Nanobody variants against FliS

The target was the flagellar secretion chaperone FliS from Nitrospirota, or possibly one domain of it.

Target sequence: MLTSYTRQYQQTQIMTSSGVQIVVLLYDAAIQSIELARRGIETNNLQDKGRFLGRAISIVGELNSVLDFERGGEIARSLRRLYEYMLTELVAANARHNTRHLDGPLRCLTTLRDGWREVAAQQQTPVAAGR

Starting nanobody (VHH), numbered sequentially rather than by an antibody scheme: EVQLVESGGGLVQAGGSLRLSCVASGITIKDELVAWYRQPPGNERDWVATIVNRVKVYADSVKGRFTVSRDNAKNTLYLQMNSLEPEDTATYYCWDNDNGIWGQGTLVTVSS

Predicted starting complex, target first:
Amino acid sequence: MLTSYTRQYQQTQIMTSSGVQIVVLLYDAAIQSIELARRGIETNNLQDKGRFLGRAISIVGELNSVLDFERGGEIARSLRRLYEYMLTELVAANARHNTRHLDGPLRCLTTLRDGWREVAAQQQTPVAAGR
Amino acid sequence: EVQLVESGGGLVQAGGSLRLSCVASGITIKDELVAWYRQPPGNERDWVATIVNRVKVYADSVKGRFTVSRDNAKNTLYLQMNSLEPEDTATYYCWDNDNGIWGQGTLVTVSS
Repeated sequence: MLTSYTRQYQQTQIMTSSGVQIVVLLYDAAIQSIELARRGIETNNLQDKGRFLGRAISIVGELNSVLDFERGGEIARSLRRLYEYMLTELVAANARHNTRHLDGPLRCLTTLRDGWREVAAQQQTPVAAGR
Repeated sequence: EVQLVESGGGLVQAGGSLRLSCVASGITIKDELVAWYRQPPGNERDWVATIVNRVKVYADSVKGRFTVSRDNAKNTLYLQMNSLEPEDTATYYCWDNDNGIWGQGTLVTVSS
């Protein structure tokens, strides 16, 4: 179900293959930031915790802010709810100093990224029409 | 040294508004995760709102009524509180995550 969200959203957005690849890179960066924040919490490194949670929150916030509700309809609203869930959990991880709040966002991002990677892979076979 | 100083608290009637300020000195809060917390009388400190870069996140109890913002030129964090309720009565604290620093707090009392 969750993996089909990216395919459905792409069908409404008409994104270029470079645009999809940028989205994959943003997901990878958010996932990496969450894993680094986990280490910051586990080692009681407040600077690393804040740095990497801030980065993850910023990336998810940007993904949320560029959703196209007019073209995306119900699927865009579903993605918005998912991103808002992730933002709330990432803030809770910081506020409660507790890595438990990172598990949900990490699973969601990983699943969505895999869906975006499938979309990107399907766009990697261009039509032989010239340049 | 490094300080966070809150101001703007006071007595207000239910339905009213207040704007809290948190001035940072000794650090720059521009790129940091900063937040507002509150401690109701006799209770533990509760999270209210967080800002990092342009992203703002709110506790469910204040969503739609409170707005967090930051003025980087003044190195100041703000909390605009509208439609205040007696349950909002608390000492409000500014928090800077990277330095682990709290302000001294500013008391908000909302009368019915």

All structures and changes in binding described here were predicted by computer, and none was measured.

Variant 1. N97D+D98Y changed neighbouring residues in the binder's CDR3. N97 had hydrogen-bonded to the backbone of target L46, while D98 only grazed target L46, Q47, G50 and R51. Swapped into the starting design, the pair made little difference to predicted binding. D97 hydrogen-bonded to target N94 instead, and Y98 lay against target R51. Aromatic rings often pack well on arginine, but these contacts seemed only to make up for those they replaced. Neither change was kept.

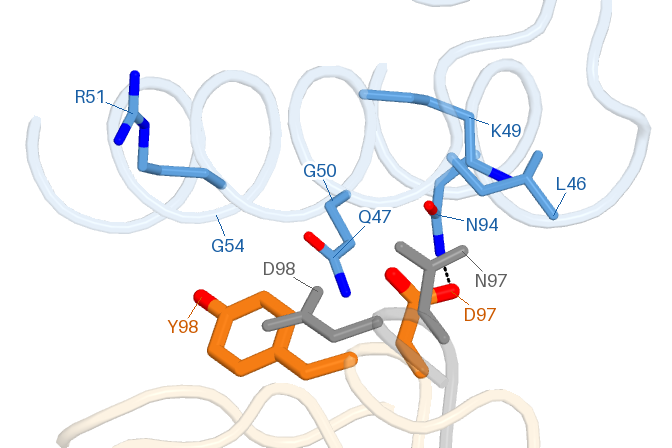
N97D+D98Y near target L46, G50, R51 and N94, with old side chains in gray, new ones in orange and target residues in blue. Here and below, any dashes link polar atoms that lie close in one sampled model; the text counts only contacts that most of the models share.

Variant 2. L33R+R54L put a charge into CDR1 and took one out of CDR2. Binder L33 had rested against target N94, and binder R54 had formed a salt bridge with target E62. The model indicated severely impaired binding, and it could not place the binder with confidence. Burying an arginine could have been costly, as could losing the salt bridge, but the effects could not be separated. The starting design remained the best design so far.

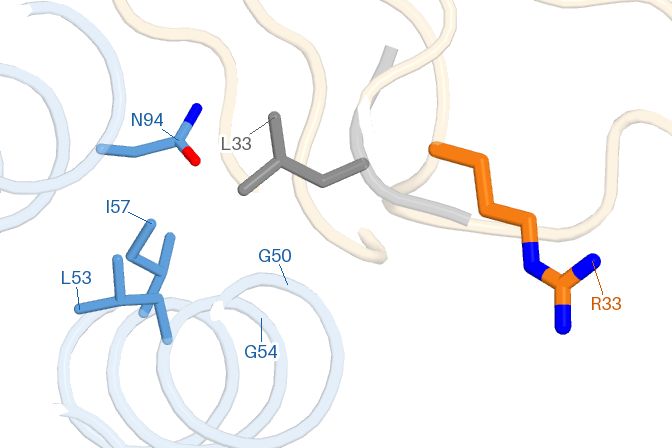
L33R near target L53, G54, I57 and N94, with the variant overlaid on the earlier design's pose.

Variant 3. L33W+W95R enlarged the CDR1 leucine that touched target N94 and replaced a CDR3 tryptophan that had no consistent contact with the target. The pair was expected to strengthen binding. W33 reached across target L53, G54 and I57 as well as N94, and binder N97 gained a hydrogen bond to N94. R95 stayed out of steady contact. Glycine has no side chain, so target G54 probably left room on the helix for a broad ring to lie between its hydrophobic neighbours. That made W33 the likelier contributor, although it was not tested alone. Both changes were carried forward.

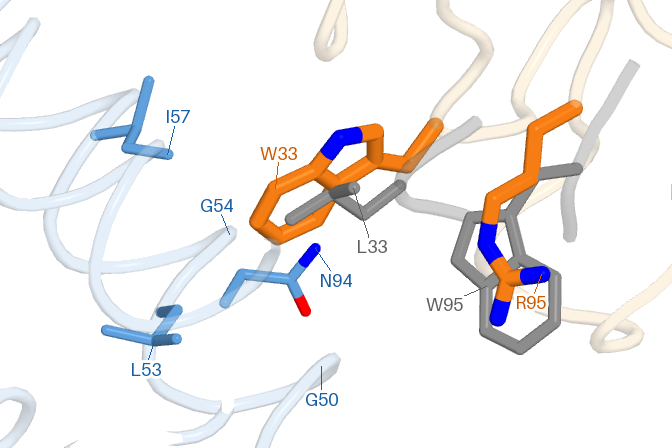
L33W+W95R, shown with target G50, L53, G54, I57 and N94.

Variant 4. N97D, this time alone, turned the CDR3 amide that hydrogen-bonded to target N94 into a carboxylate of similar size. After this change, the binder showed a large gain in predicted affinity over the best design so far. D97 sat against target A95. Elsewhere, binder W47 met target T88, binder N53 hydrogen-bonded to the backbone of target G54, and binder K63 formed a salt bridge with target E84, while W33 lost its contact with G54. The aspartate's own contact did not explain so large a gain, which may have come from the binder settling differently. The same change had brought no net benefit in variant 1, so its effect appeared to depend on the other residues present. It was kept.

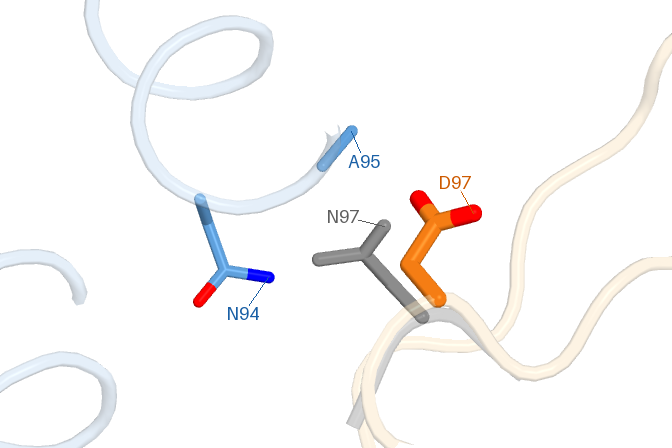
N97D beside target N94 and A95, with the old binder overlaid on the new pose.

Variant 5. T50V+D97N replaced a CDR2 threonine that leaned on target V91 and restored asparagine where D97 had touched target A95. Changed this way, the binder was predicted to bind more strongly. V50 still met V91, and N97 recovered its hydrogen bond to target N94. Binder W33 returned to target G54, framework Y37 reached target A95, and framework D46 formed a salt bridge with target R96. Binder N53 lost its backbone hydrogen bond to G54. Valine has roughly threonine's shape with a methyl in place of the hydroxyl, which plausibly suited the nonpolar V91, but the gain could not be assigned to either change. This became the best design so far, carrying L33W+T50V+W95R.

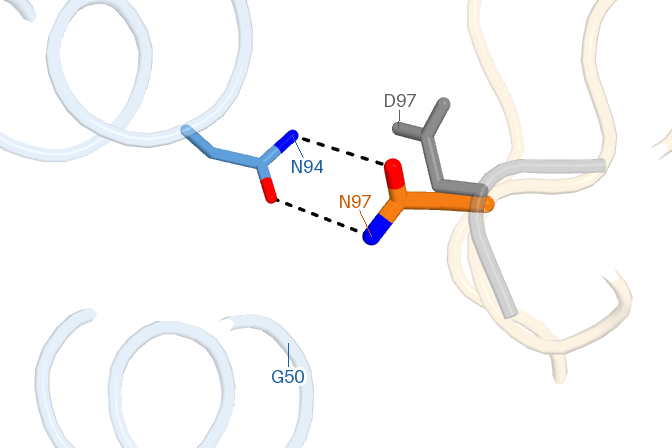
D97N near target G50 and N94, with the old binder overlaid on the new pose.

Variant 6. V52F put an aromatic ring in place of the CDR2 valine that sat against target G54 and I57. The binder ended up binding worse in the model. F52 kept the contact with G54 but lost the one with I57. The compact valine probably fitted a space beside the isoleucine that the larger ring could not use. V52 was retained.

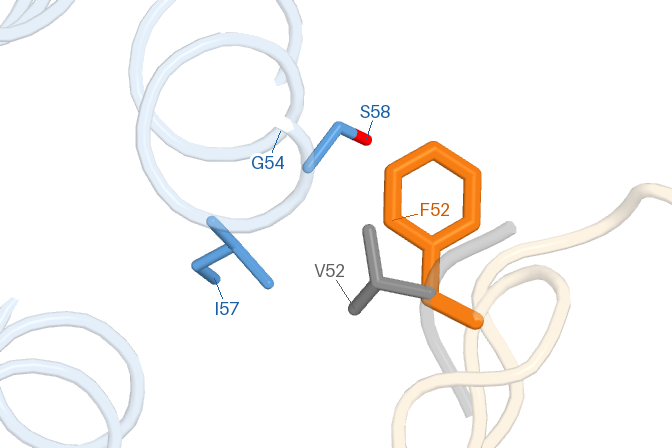
V52F beside target G54, I57 and S58.

Variant 7. R54L+Y58K changed CDR2 residues at the margin of the interface. In the best design so far, binder R54 only brushed target E62, and binder Y58 only brushed target T88. Introduced into that design, the changes sharply reduced predicted binding and left no reliable pose. Such faint contacts did not account for the loss. R54 may have supplied a longer-range attraction to E62, or either residue may have helped to shape CDR2. The pair was dropped.

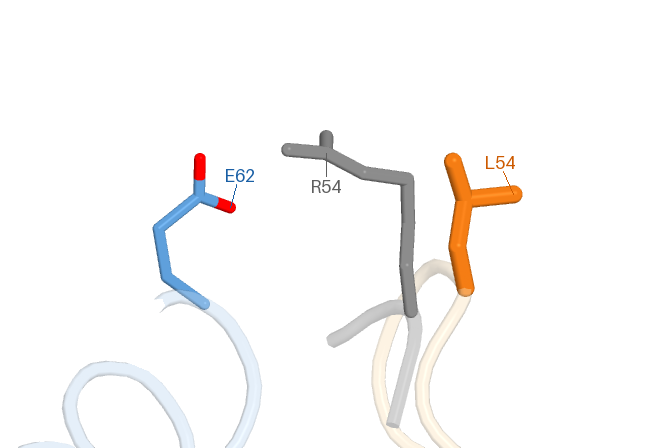
R54L near target E62, with the variant overlaid on the earlier design's pose.

Variant 8. Y58F removed the hydroxyl from the CDR2 tyrosine at the edge of target T88. The model returned essentially unaltered binding. F58 made the same glancing contact, which suggested that the hydroxyl contributed little. The best design so far kept its tyrosine.

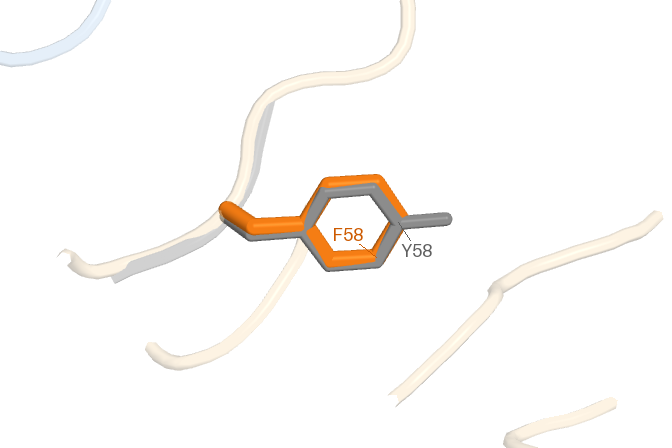
Y58F, with no target residue close enough to be drawn.

Variant 9. W33Y+N53H put a smaller aromatic residue in CDR1 and a histidine in CDR2. Binder W33 had covered target G50, L53, G54, I57 and N94, whereas binder N53 had scarcely reached target S58. The prediction was that binding would weaken greatly, and no dependable pose emerged. Tyrosine's smaller ring and polar tip may have been a poor match for the patch under the tryptophan, though the histidine could also have contributed. Neither change was adopted.

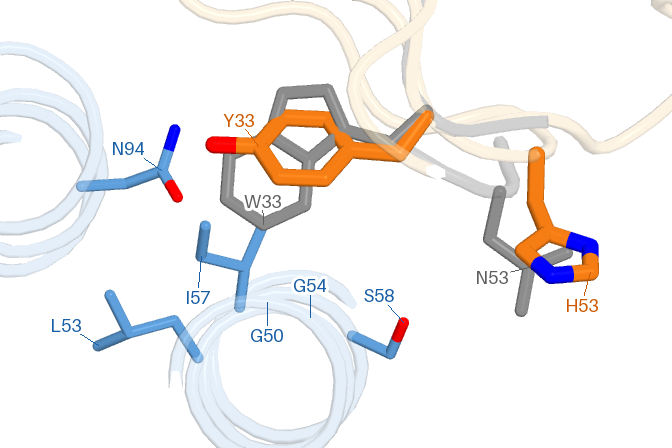
W33Y+N53H near target L53, G54, I57, S58 and N94, with the variant overlaid on the earlier design's pose.

Variant 10. N97W placed a large ring system where the CDR3 asparagine had hydrogen-bonded to target N94. After the change, computed affinity fell far below that of the best design so far. W97 pressed against N94 without the hydrogen bond, and the binder shifted on the target. Since this position had accommodated both asparagine and aspartate, the tryptophan's bulk was a likely cause. N97 stayed.

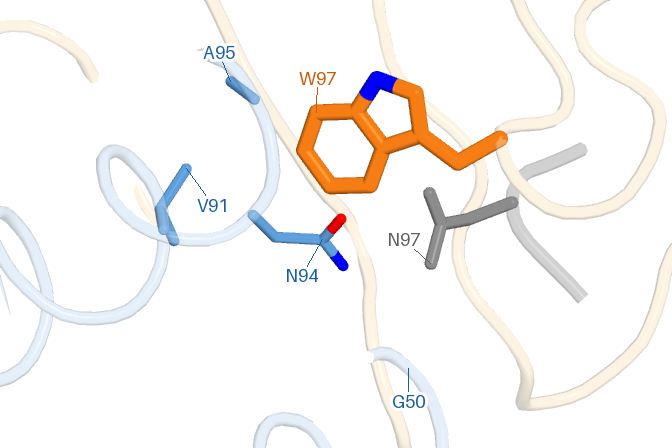
N97W among target G50, V91, N94 and A95.

Variant 11. R54K+V55D altered adjacent CDR2 residues. Binder R54 had lain at the fringe of target E62, and binder V55 had nestled against target I57, G61 and L87. With these changes, the binder was expected to bind far less strongly, and the model found no trustworthy placement. Lysine preserved the positive charge, so suspicion fell mainly on the aspartate, which would have brought a negative charge to a nonpolar patch near E62. A specific need for arginine could not be excluded. The variant was set aside.

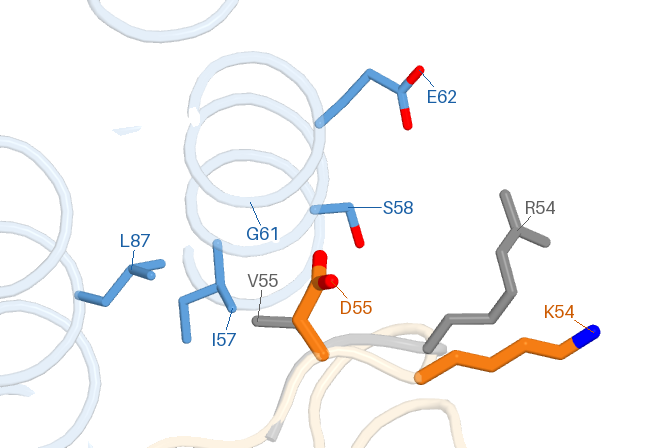
R54K+V55D near target I57, G61, E62 and L87, with the variant overlaid on the earlier design's pose.

Variant 12. W33L+V52L returned CDR1 to its starting leucine and lengthened a CDR2 valine. Binder W33 had spanned target G50, L53, G54, I57 and N94, sharing G54 and I57 with binder V52. The binder came out much worse in predicted binding, with its position on the target uncertain. Leucine at position 33 had allowed a pose in the starting design, so the reversion alone might not explain this. Losing the tryptophan's coverage while crowding position 52 may have disrupted their shared patch. Both changes were discarded.

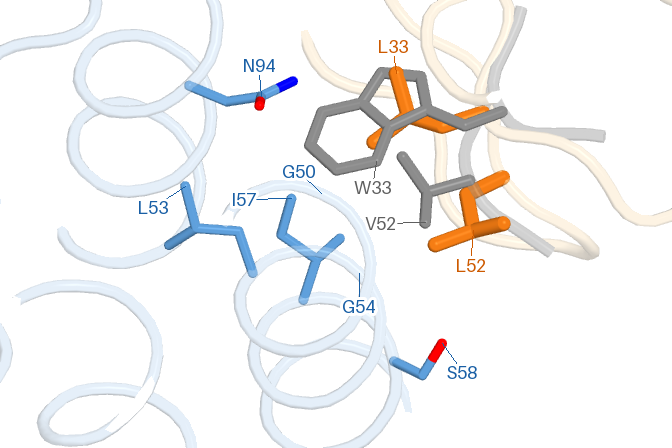
W33L+V52L, shown with target L53, G54, I57, S58 and N94.

Variant 13. N53G removed the CDR2 side chain that had just skimmed target S58. Placed in the best design so far, the change left predicted binding about the same. G53 made no lasting contact with the target, so the asparagine had apparently been adding little. The change was not carried forward.

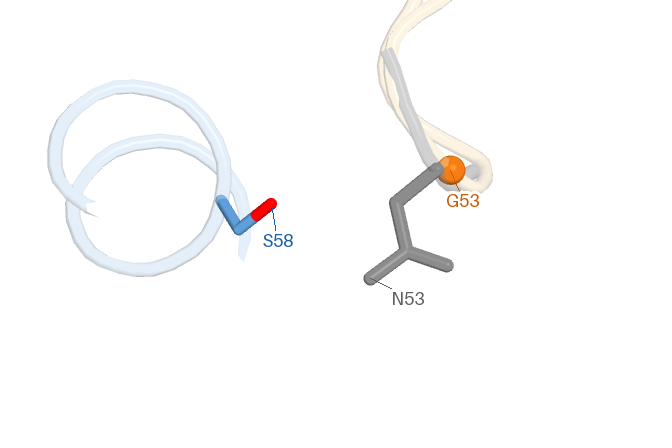
N53G near target S58.

Variant 14. V55F enlarged the CDR2 valine that rested on target I57, G61 and L87. Modelled binding was largely unchanged. F55 lay along target S58, G61 and E62, giving up I57 and L87, and binder R54 gained a hydrogen bond to target S65. The ring seemed to have found another stretch of helix to lie on, trading contacts for others of similar value. V55 was retained.

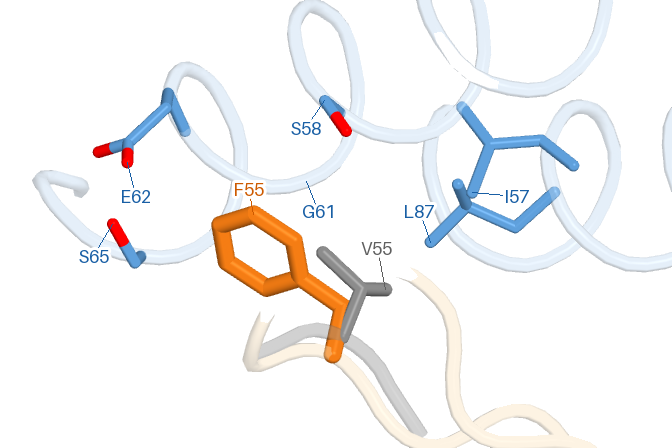
V55F among target I57, S58, G61, E62, S65 and L87.

Variant 15. N53L+N97L replaced asparagines in CDR2 and CDR3 with leucine. Binder N53 had hardly touched target S58, while binder N97 had hydrogen-bonded to target N94. The pair was predicted to weaken binding substantially. L53 remained marginal, and L97 touched N94 but could not hydrogen-bond through its side chain. Binder W33 gained contact with target V91 and a hydrogen bond to the backbone of target G50, and binder Y37 hydrogen-bonded to the backbone of target A95. However, binder V52 lost target G54, and binder V55 lost target G61 and L87. As with N97W, a larger nonpolar residue at position 97 may have unseated the binder, although N53L could have shared the blame. The pair was not kept.

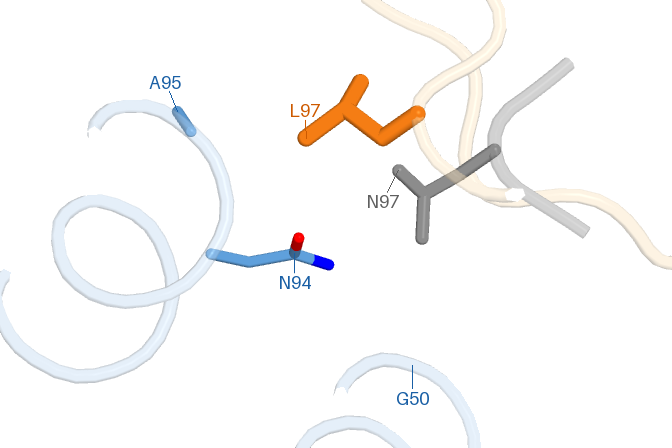
N97L beside target G50, N94 and A95.

The best design overall was variant 5, which differed from the start by L33W+T50V+W95R. It was predicted to bind far better than the starting nanobody, with a confidently modelled interface.

Final sequence: EVQLVESGGGLVQAGGSLRLSCVASGITIKDEWVAWYRQPPGNERDWVAVIVNRVKVYADSVKGRFTVSRDNAKNTLYLQMNSLEPEDTATYYCRDNDNGIWGQGTLVTVSS

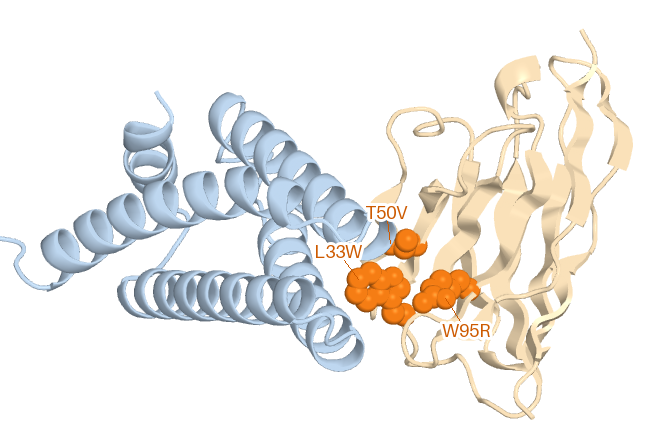
The whole final complex, with the target in pale blue, the binder in pale orange and the side chains that differ from the start as orange spheres.

The predictions favored a binder that covered the glycine-rich, largely nonpolar helical surface of FliS with closely fitting side chains. Tryptophan at binder position 33 spanned target G50, L53, G54, I57 and N94. Compact hydrophobic residues filled in beside it, with V50 on target V91, V52 on target G54 and I57, and V55 on target I57, G61 and L87. Position 97 did best with a small polar residue, either asparagine or aspartate depending on context. Other binder residues completed the interface but were never varied: V57 on target L87, T88 and V91, W47 on target T88, V91 and A95, Y37 on target A95, and D46 paired with target R96.

The model tolerated glycine at binder position 53 and phenylalanine at 55 or 58, without benefit. It most clearly disfavored bulky aromatic residues at 52 and 97. On the weaker evidence of paired changes, it also argued against replacing W33 or R54, or introducing aspartate at 55, lysine at 58 or leucine at 52 or 97.